Researcher: An isoleucine sits in a loop of our target, an L,D-transpeptidase family protein from Sphingomonadaceae, with charged residues nearby. The target sequence is: MLLADEPAATAVAEPAKAATVDPKPAKQAVAAKKPVDERFVIKRILPIEGPIKYGEWHWNEEGAPKDGPIVITVDLDARVLSIFRSGYEIGATAVLLGTEEKPTPLGVFPITQKKRHHVSNLYDAEMPYMQRLTDDGITLHASEVEWGYASHGCIGMPESFAAKVFATTKIGDRVFITRGKMVKTGDSLVES

The starting minibinder is: QVQFSGLGELTPGEMRQAEETLRRHLVEKKGFSEKEFEEFMRIFRSKSYEDLVEVVRQVEPEL

Folding the sequences together gives this model.
Amino acid sequence: MLLADEPAATAVAEPAKAATVDPKPAKQAVAAKKPVDERFVIKRILPIEGPIKYGEWHWNEEGAPKDGPIVITVDLDARVLSIFRSGYEIGATAVLLGTEEKPTPLGVFPITQKKRHHVSNLYDAEMPYMQRLTDDGITLHASEVEWGYASHGCIGMPESFAAKVFATTKIGDRVFITRGKMVKTGDSLVES
Amino acid sequence: QVQFSGLGELTPGEMRQAEETLRRHLVEKKGFSEKEFEEFMRIFRSKSYEDLVEVVRQVEPEL
Repeated sequence: MLLADEPAATAVAEPAKAATVDPKPAKQAVAAKKPVDERFVIKRILPIEGPIKYGEWHWNEEGAPKDGPIVITVDLDARVLSIFRSGYEIGATAVLLGTEEKPTPLGVFPITQKKRHHVSNLYDAEMPYMQRLTDDGITLHASEVEWGYASHGCIGMPESFAAKVFATTKIGDRVFITRGKMVKTGDSLVES
Repeated sequence: QVQFSGLGELTPGEMRQAEETLRRHLVEKKGFSEKEFEEFMRIFRSKSYEDLVEVVRQVEPEL
């Protein structure tokens, strides 16, 4: 069966909400009943003032470990993607997402394929910096991220940000797609 | 590194080496469960030859 790929963005009239990633001070868990992998505990949230606007992105690796596990989070209510290395947020961007008719799926998805230059088989559309998440063709890729636009389920990132993510991730790194989840310093990225 | 013949499909030996390489990366480094690894391999085996080679090259360590 041919996997479906995301087409070029379609225009939608609804503005996206941007959300802050760390609204509160760090809180350490009191009950340490089992060891936690500290590399997946949030240690830094980028200090971004206010909502992230469409087309706006932030990247800052200063003070973050040079190596370590990568986690990507995407919150569908906030319309924000964050990327963490060893618990340090190193990037955040507003994203293009799907609609109710063609939703971006919730869940945990490993990156299964990466192509710097990909053309959608279904829609004959370019998908620079493509990273496949689902068997049926939901991907991360470069796209225009503007107010009033939507995808058919893929997660679109501004091209410069998409390039940085592509250079950072490896096959098998996990993307956590949530709705309405707020995270803060001290939270585990991998706990459901 | 896995050696590829370039003949447009993987030999059984090439597939075995590719799977070993992917298991080291996904299970040992990325923490895949056996179920997660088998699902990845199902998807991996369905790809075109060019895509299979590219995935393997992307997980191999740099020399």

How does the binder meet that isoleucine?

Modeller: Binder Leu26, Phe40 and Val59 rest against it, at target position 171, while salt bridges reach target Lys115, Asp135, Asp173 and Arg174. All structures and outcomes here are computed predictions, untested by experiment.

Researcher: The first candidate mutates the binder with Ser5→Asn. This loop serine has no stable contact with the target.

Modeller: That is predicted to be severely damaging, and no reliable binding mode emerges. The contacts don't explain why. We keep the starting design as the parent sequence.

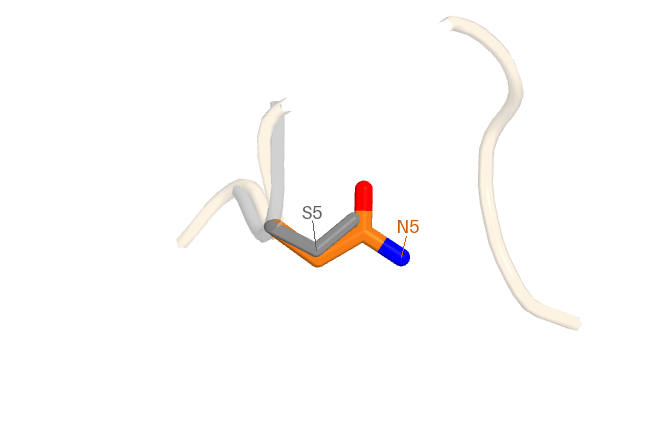
Ser5→Asn on the earlier pose, with the old side chain gray, the new one orange and no target residue (blue elsewhere) close enough to draw. In every panel, a dashed line is a polar contact in that particular model; a bond that most other predictions lack is treated as absent in the text.

Researcher: What about Ile43→Val with Glu54→Asp? Ile43, in helix 2, lies against target Asp135; Glu54, in helix 3, grazes target Lys114 and Lys115.

Modeller: Predicted affinity is higher, and this becomes the parent sequence. Both shorter side chains keep the same partners, so the contacts reveal neither the reason nor which mutation matters.

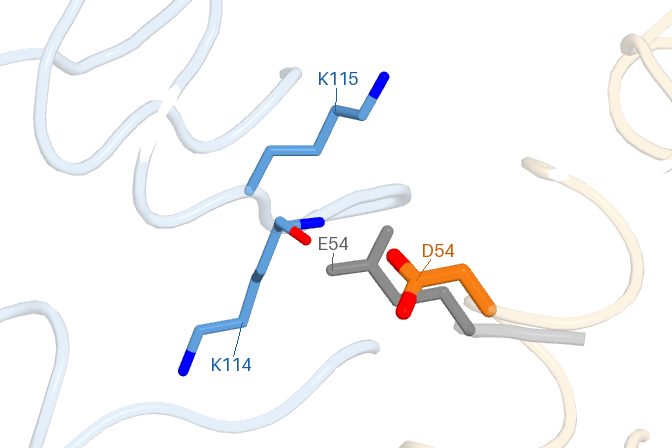
Glu54→Asp near target Lys114 and Lys115.

Researcher: And Val43→Leu, where valine now touches target Asp135?

Modeller: It is predicted to be tolerated, without gain, so valine stays. Leucine also meets Asp135, suggesting some latitude in aliphatic shape here.

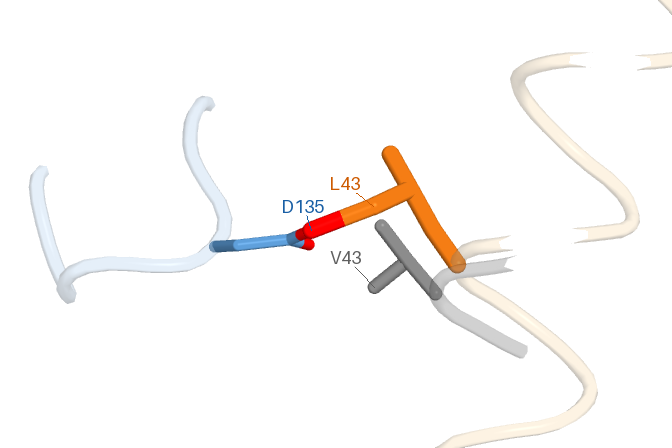
Val43→Leu beside target Asp135.

Researcher: Phe40→Val changes a helix 2 residue lying across target Thr112 and Ile171.

Modeller: The modelled interface deteriorates sharply, leaving no dependable pose. Valine probably cannot cover the nonpolar surface that the ring spans. Phe40 stays.

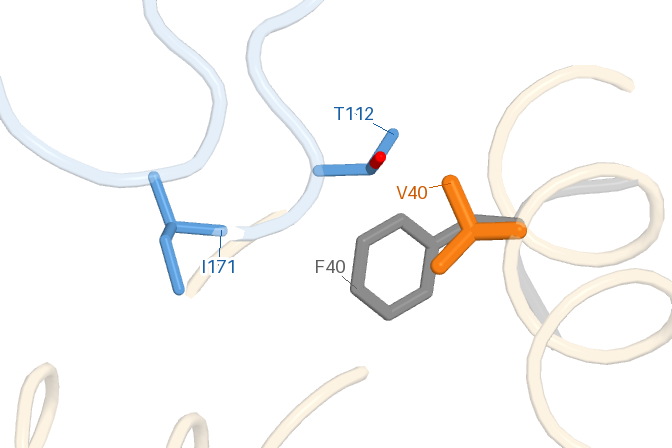
Phe40→Val on the earlier pose, with target Thr112 and Ile171.

Researcher: Suppose we pair Phe32→Tyr with Val55→Ile. Loop residue Phe32 contacts target Pro110, Gly172 and Arg174; Val55, in helix 3, touches target Ile171.

Modeller: Predicted affinity is much lower, and both are dropped. Tyr32 hydrogen-bonds to the Gly172 backbone but leaves Pro110, while Ile55 trades Ile171 for Thr112. Either loss of nonpolar contact could be responsible.

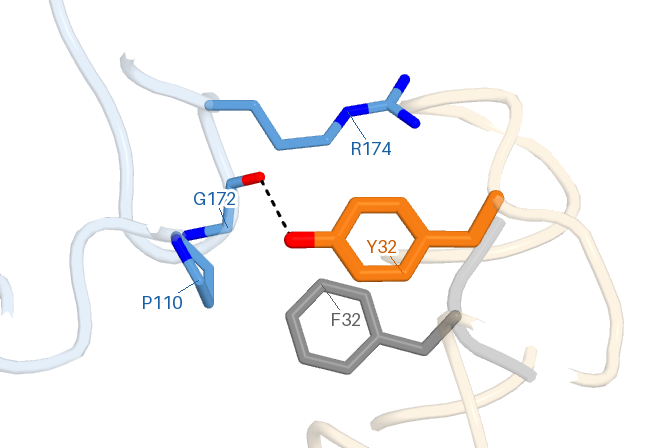
Phe32→Tyr with target Pro110, Gly172 and Arg174.

Researcher: How about Glu36→Lys with Lys47→Ser? Glu36, in helix 2, forms a salt bridge with target Arg174. Loop residue Lys47 hydrogen-bonds to target Gln113, near the like-charged Arg132.

Modeller: The pair is predicted to be very damaging and is discarded. No convincing complex forms. Putting a positive charge opposite Arg174 is a plausible cause, though the serine may contribute.

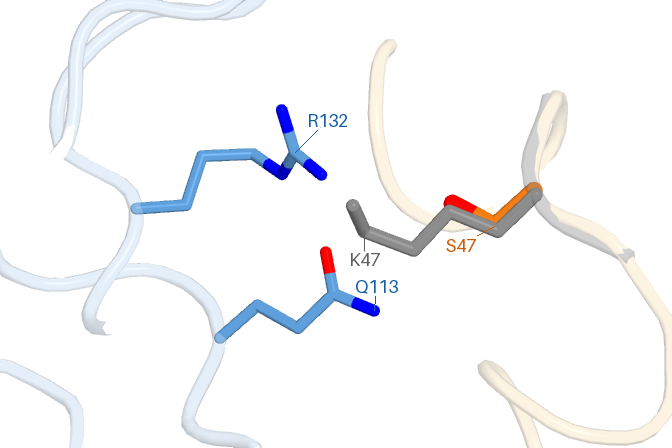
Lys47→Ser on the earlier pose, with target Gln113 and Arg132.

Researcher: Consider Lys30→Phe with Gln58→Tyr. Lys30, in helix 1, touches target Gly172, pairs with Asp173 and makes a backbone hydrogen bond with Arg174. Gln58, in helix 3, bonds to the target's Lys114 backbone and touches Ile171.

Modeller: Predicted affinity falls a long way, so neither is kept. The binder's placement becomes uncertain. Rigid rings may fit poorly where flexible polar chains sit, but the blame can't be divided.

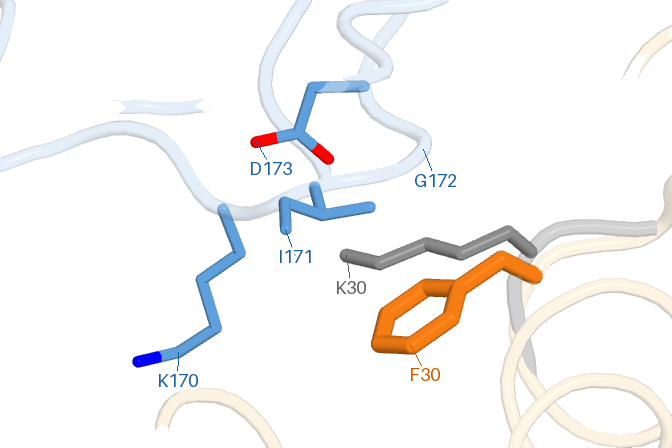
Lys30→Phe on the earlier pose, with target residues Lys170 to Asp173.

Researcher: What if Phe32→Tyr accompanies Val43→Ile? The old residues meet the target's Pro110 patch and Asp135, respectively.

Modeller: The modelled interface deteriorates, and the parent sequence stands. The binder shifts, Ile43 moves to target Thr112, and Lys47 loses its bond to Gln113. Tyr32 again gains the Gly172 backbone and loses Pro110, which casts suspicion on it, although it never appears alone.

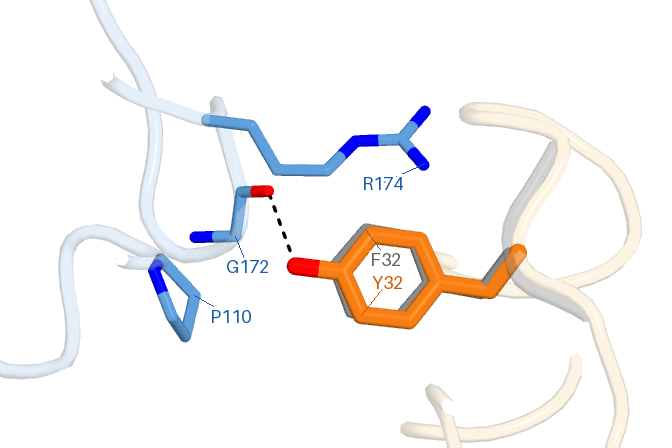
Phe32→Tyr with target Pro110, Gly172 and Arg174, the old binder laid onto the new pose.

Researcher: Glu39→Ile removes a helix 2 charge that sits near the similarly negative target Asp135.

Modeller: This is predicted to be damaging, so Glu39 remains. Isoleucine finds no lasting partner, and binder Arg42 loses its salt bridge to Asp135. Perhaps the glutamate helps position that arginine.

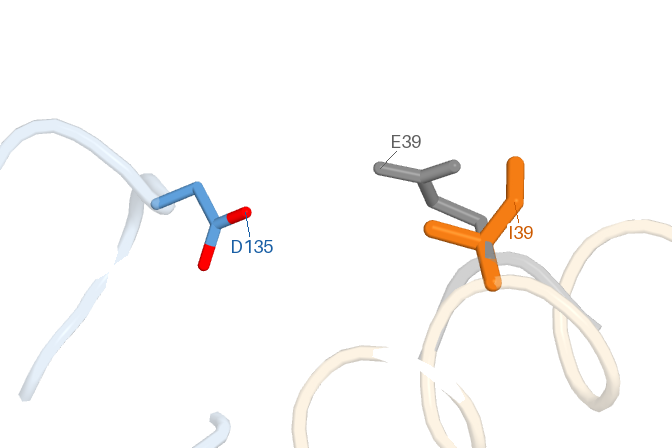
Glu39→Ile near target Asp135.

Researcher: And Leu26→Ile, in helix 1, where leucine leans on target Ile171?

Modeller: Predicted affinity is far lower, with no trustworthy pose, and we retain leucine. Branching next to the backbone may disturb the helix or its packing.

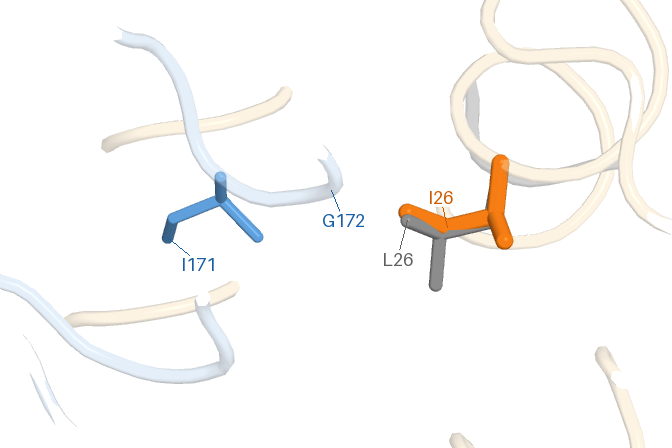
Leu26→Ile with target Ile171 and Gly172.

Researcher: Its neighbour gets His25→Trp. The histidine hydrogen-bonds to the backbone of target Ile171.

Modeller: The modelled interface improves, and Trp25 joins the parent sequence. It preserves that bond and lies against target Lys170, which also gains a salt bridge from binder Glu62, while Leu26 leaves Ile171. The indole probably suits this spot by combining a hydrogen-bond donor with a broad face for lysine's hydrocarbon chain.

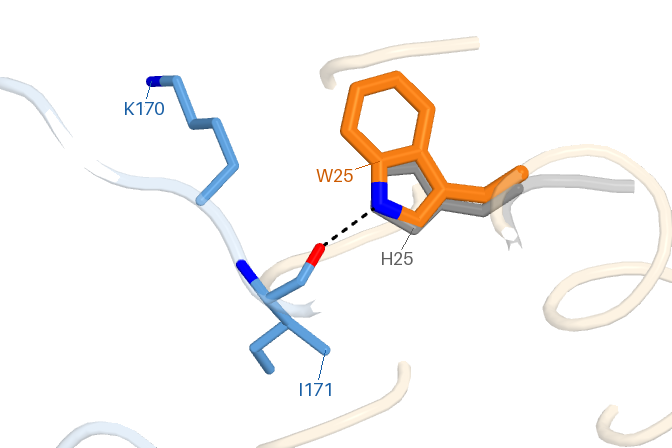
His25→Trp with target Lys170 and Ile171.

Researcher: Take Asp54→Tyr with Gln58→Asn. Asp54 only brushes target Lys114 and Lys115; Gln58 reaches the Lys114 backbone and Ile171.

Modeller: Together they are predicted to be highly damaging, and neither carries forward. No pose is credible. Asparagine may fall short of the backbone, or tyrosine may crowd the lysines.

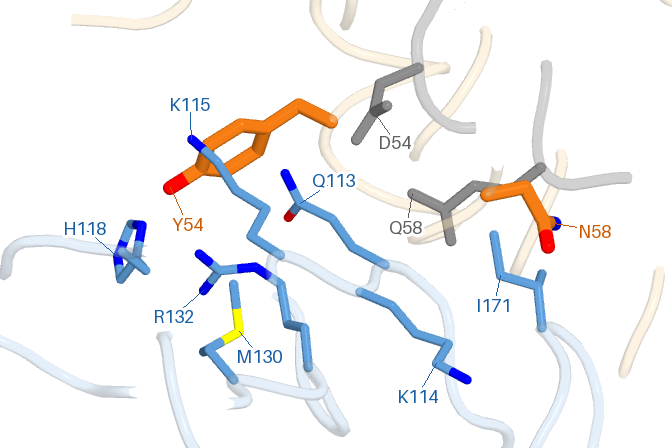
Gln58→Asn and Asp54→Tyr on the earlier pose, with target residues including Lys114, Lys115 and Ile171.

Researcher: What does Lys47→Leu do, given lysine's hydrogen bond to target Gln113 and its closeness to Arg132?

Modeller: It is predicted to be advantageous and enters the parent sequence. Leucine nestles against both residues, while binder Phe40 gains target Pro110 and Val43 gains Thr112. Added packing and relief of charge repulsion likely outweigh the lost bond.

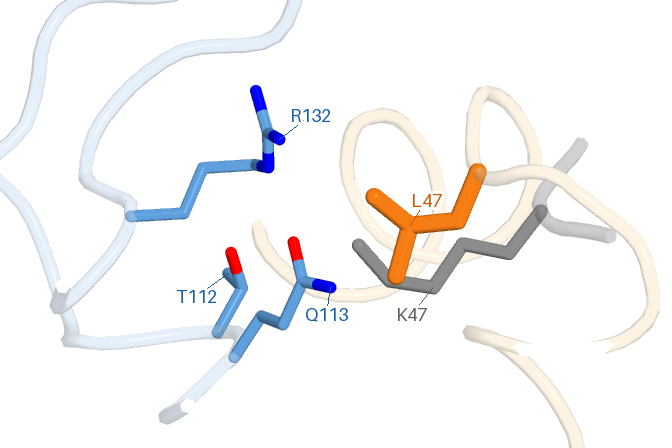
Lys47→Leu with target Thr112, Gln113 and Arg132.

Researcher: Then Lys30→Met? The lysine currently rests on target Gly172 and Asp173, forming a salt bridge with the latter.

Modeller: Predicted affinity is essentially unchanged, and we keep lysine. Methionine retains both packing contacts without the salt bridge, so a long, flexible chain seems more important than charge.

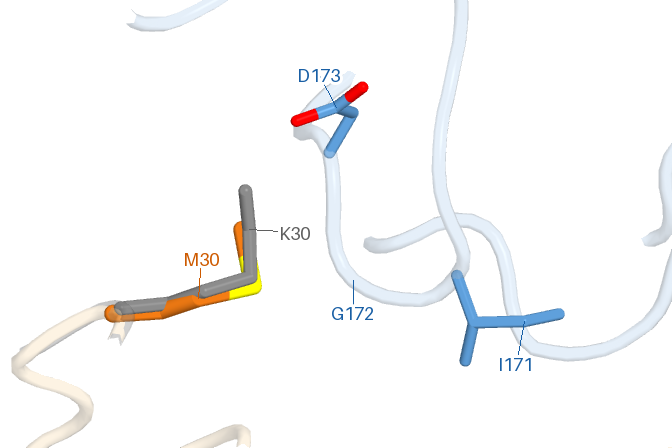
Lys30→Met with target Ile171, Gly172 and Asp173.

Researcher: Leu47→Val shortens the side chain lying against target Gln113 and Arg132.

Modeller: The modelled interface deteriorates greatly, so Leu47 stays. Valine touches Arg132 and Asp135 but leaves Gln113, and binder Asp51 stops packing there too. New contacts from binder Ser48 don't compensate. Removing the charge is apparently insufficient without leucine's reach.

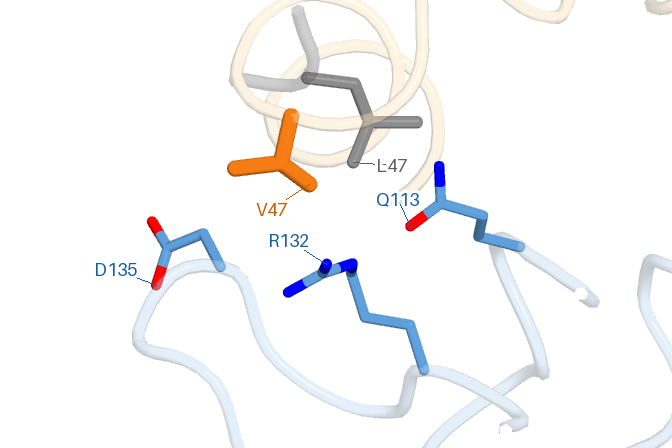
Leu47→Val with target Gln113, Arg132 and Asp135.

Researcher: And Ser48→Pro, at a loop position with no persistent target contact?

Modeller: It is predicted to be tolerated but no better, so serine stays. Proline likewise makes no lasting contact, and the loop seems to accommodate it.

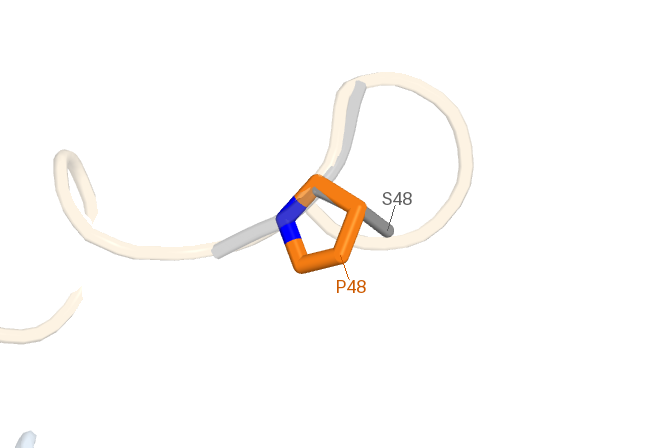
Ser48→Pro, with no target residue close enough to draw.

Researcher: Which design is best overall?

Modeller: The one carrying His25→Trp, Ile43→Val, Lys47→Leu and Glu54→Asp. Its interface is modelled confidently, and its predicted affinity is much higher than at the start: QVQFSGLGELTPGEMRQAEETLRRWLVEKKGFSEKEFEEFMRVFRSLSYEDLVDVVRQVEPEL

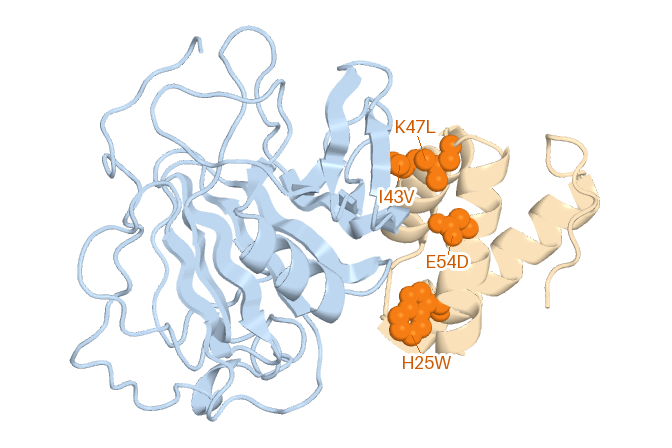
The final complex, target pale blue and binder pale orange, with side chains that differ from the start as orange spheres.

Researcher: So what does this target want from a binder?

Modeller: The predictions favor nonpolar cover around target Ile171 and Pro110, supplied by binder Phe32, Phe40, Val55 and Val59. They favor tryptophan at 25 against target Lys170, leucine at 47 across Gln113 and Arg132, an aliphatic residue at 43 and a long, flexible chain at 30.

The preferred design also has Gln58 bonding to the target's Lys114 backbone, and binder Glu36, Arg42, Asp51 and Glu62 pairing with target Arg174, Asp135, Lys115 and Lys170, respectively.

The predictions argue against valine at 40 or 47, isoleucine at 26 or 39, and asparagine at 5, despite its distance from the target. Tyrosine at 32, lysine at 36 and replacements for Gln58 are suspect too, though they appear only alongside other mutations.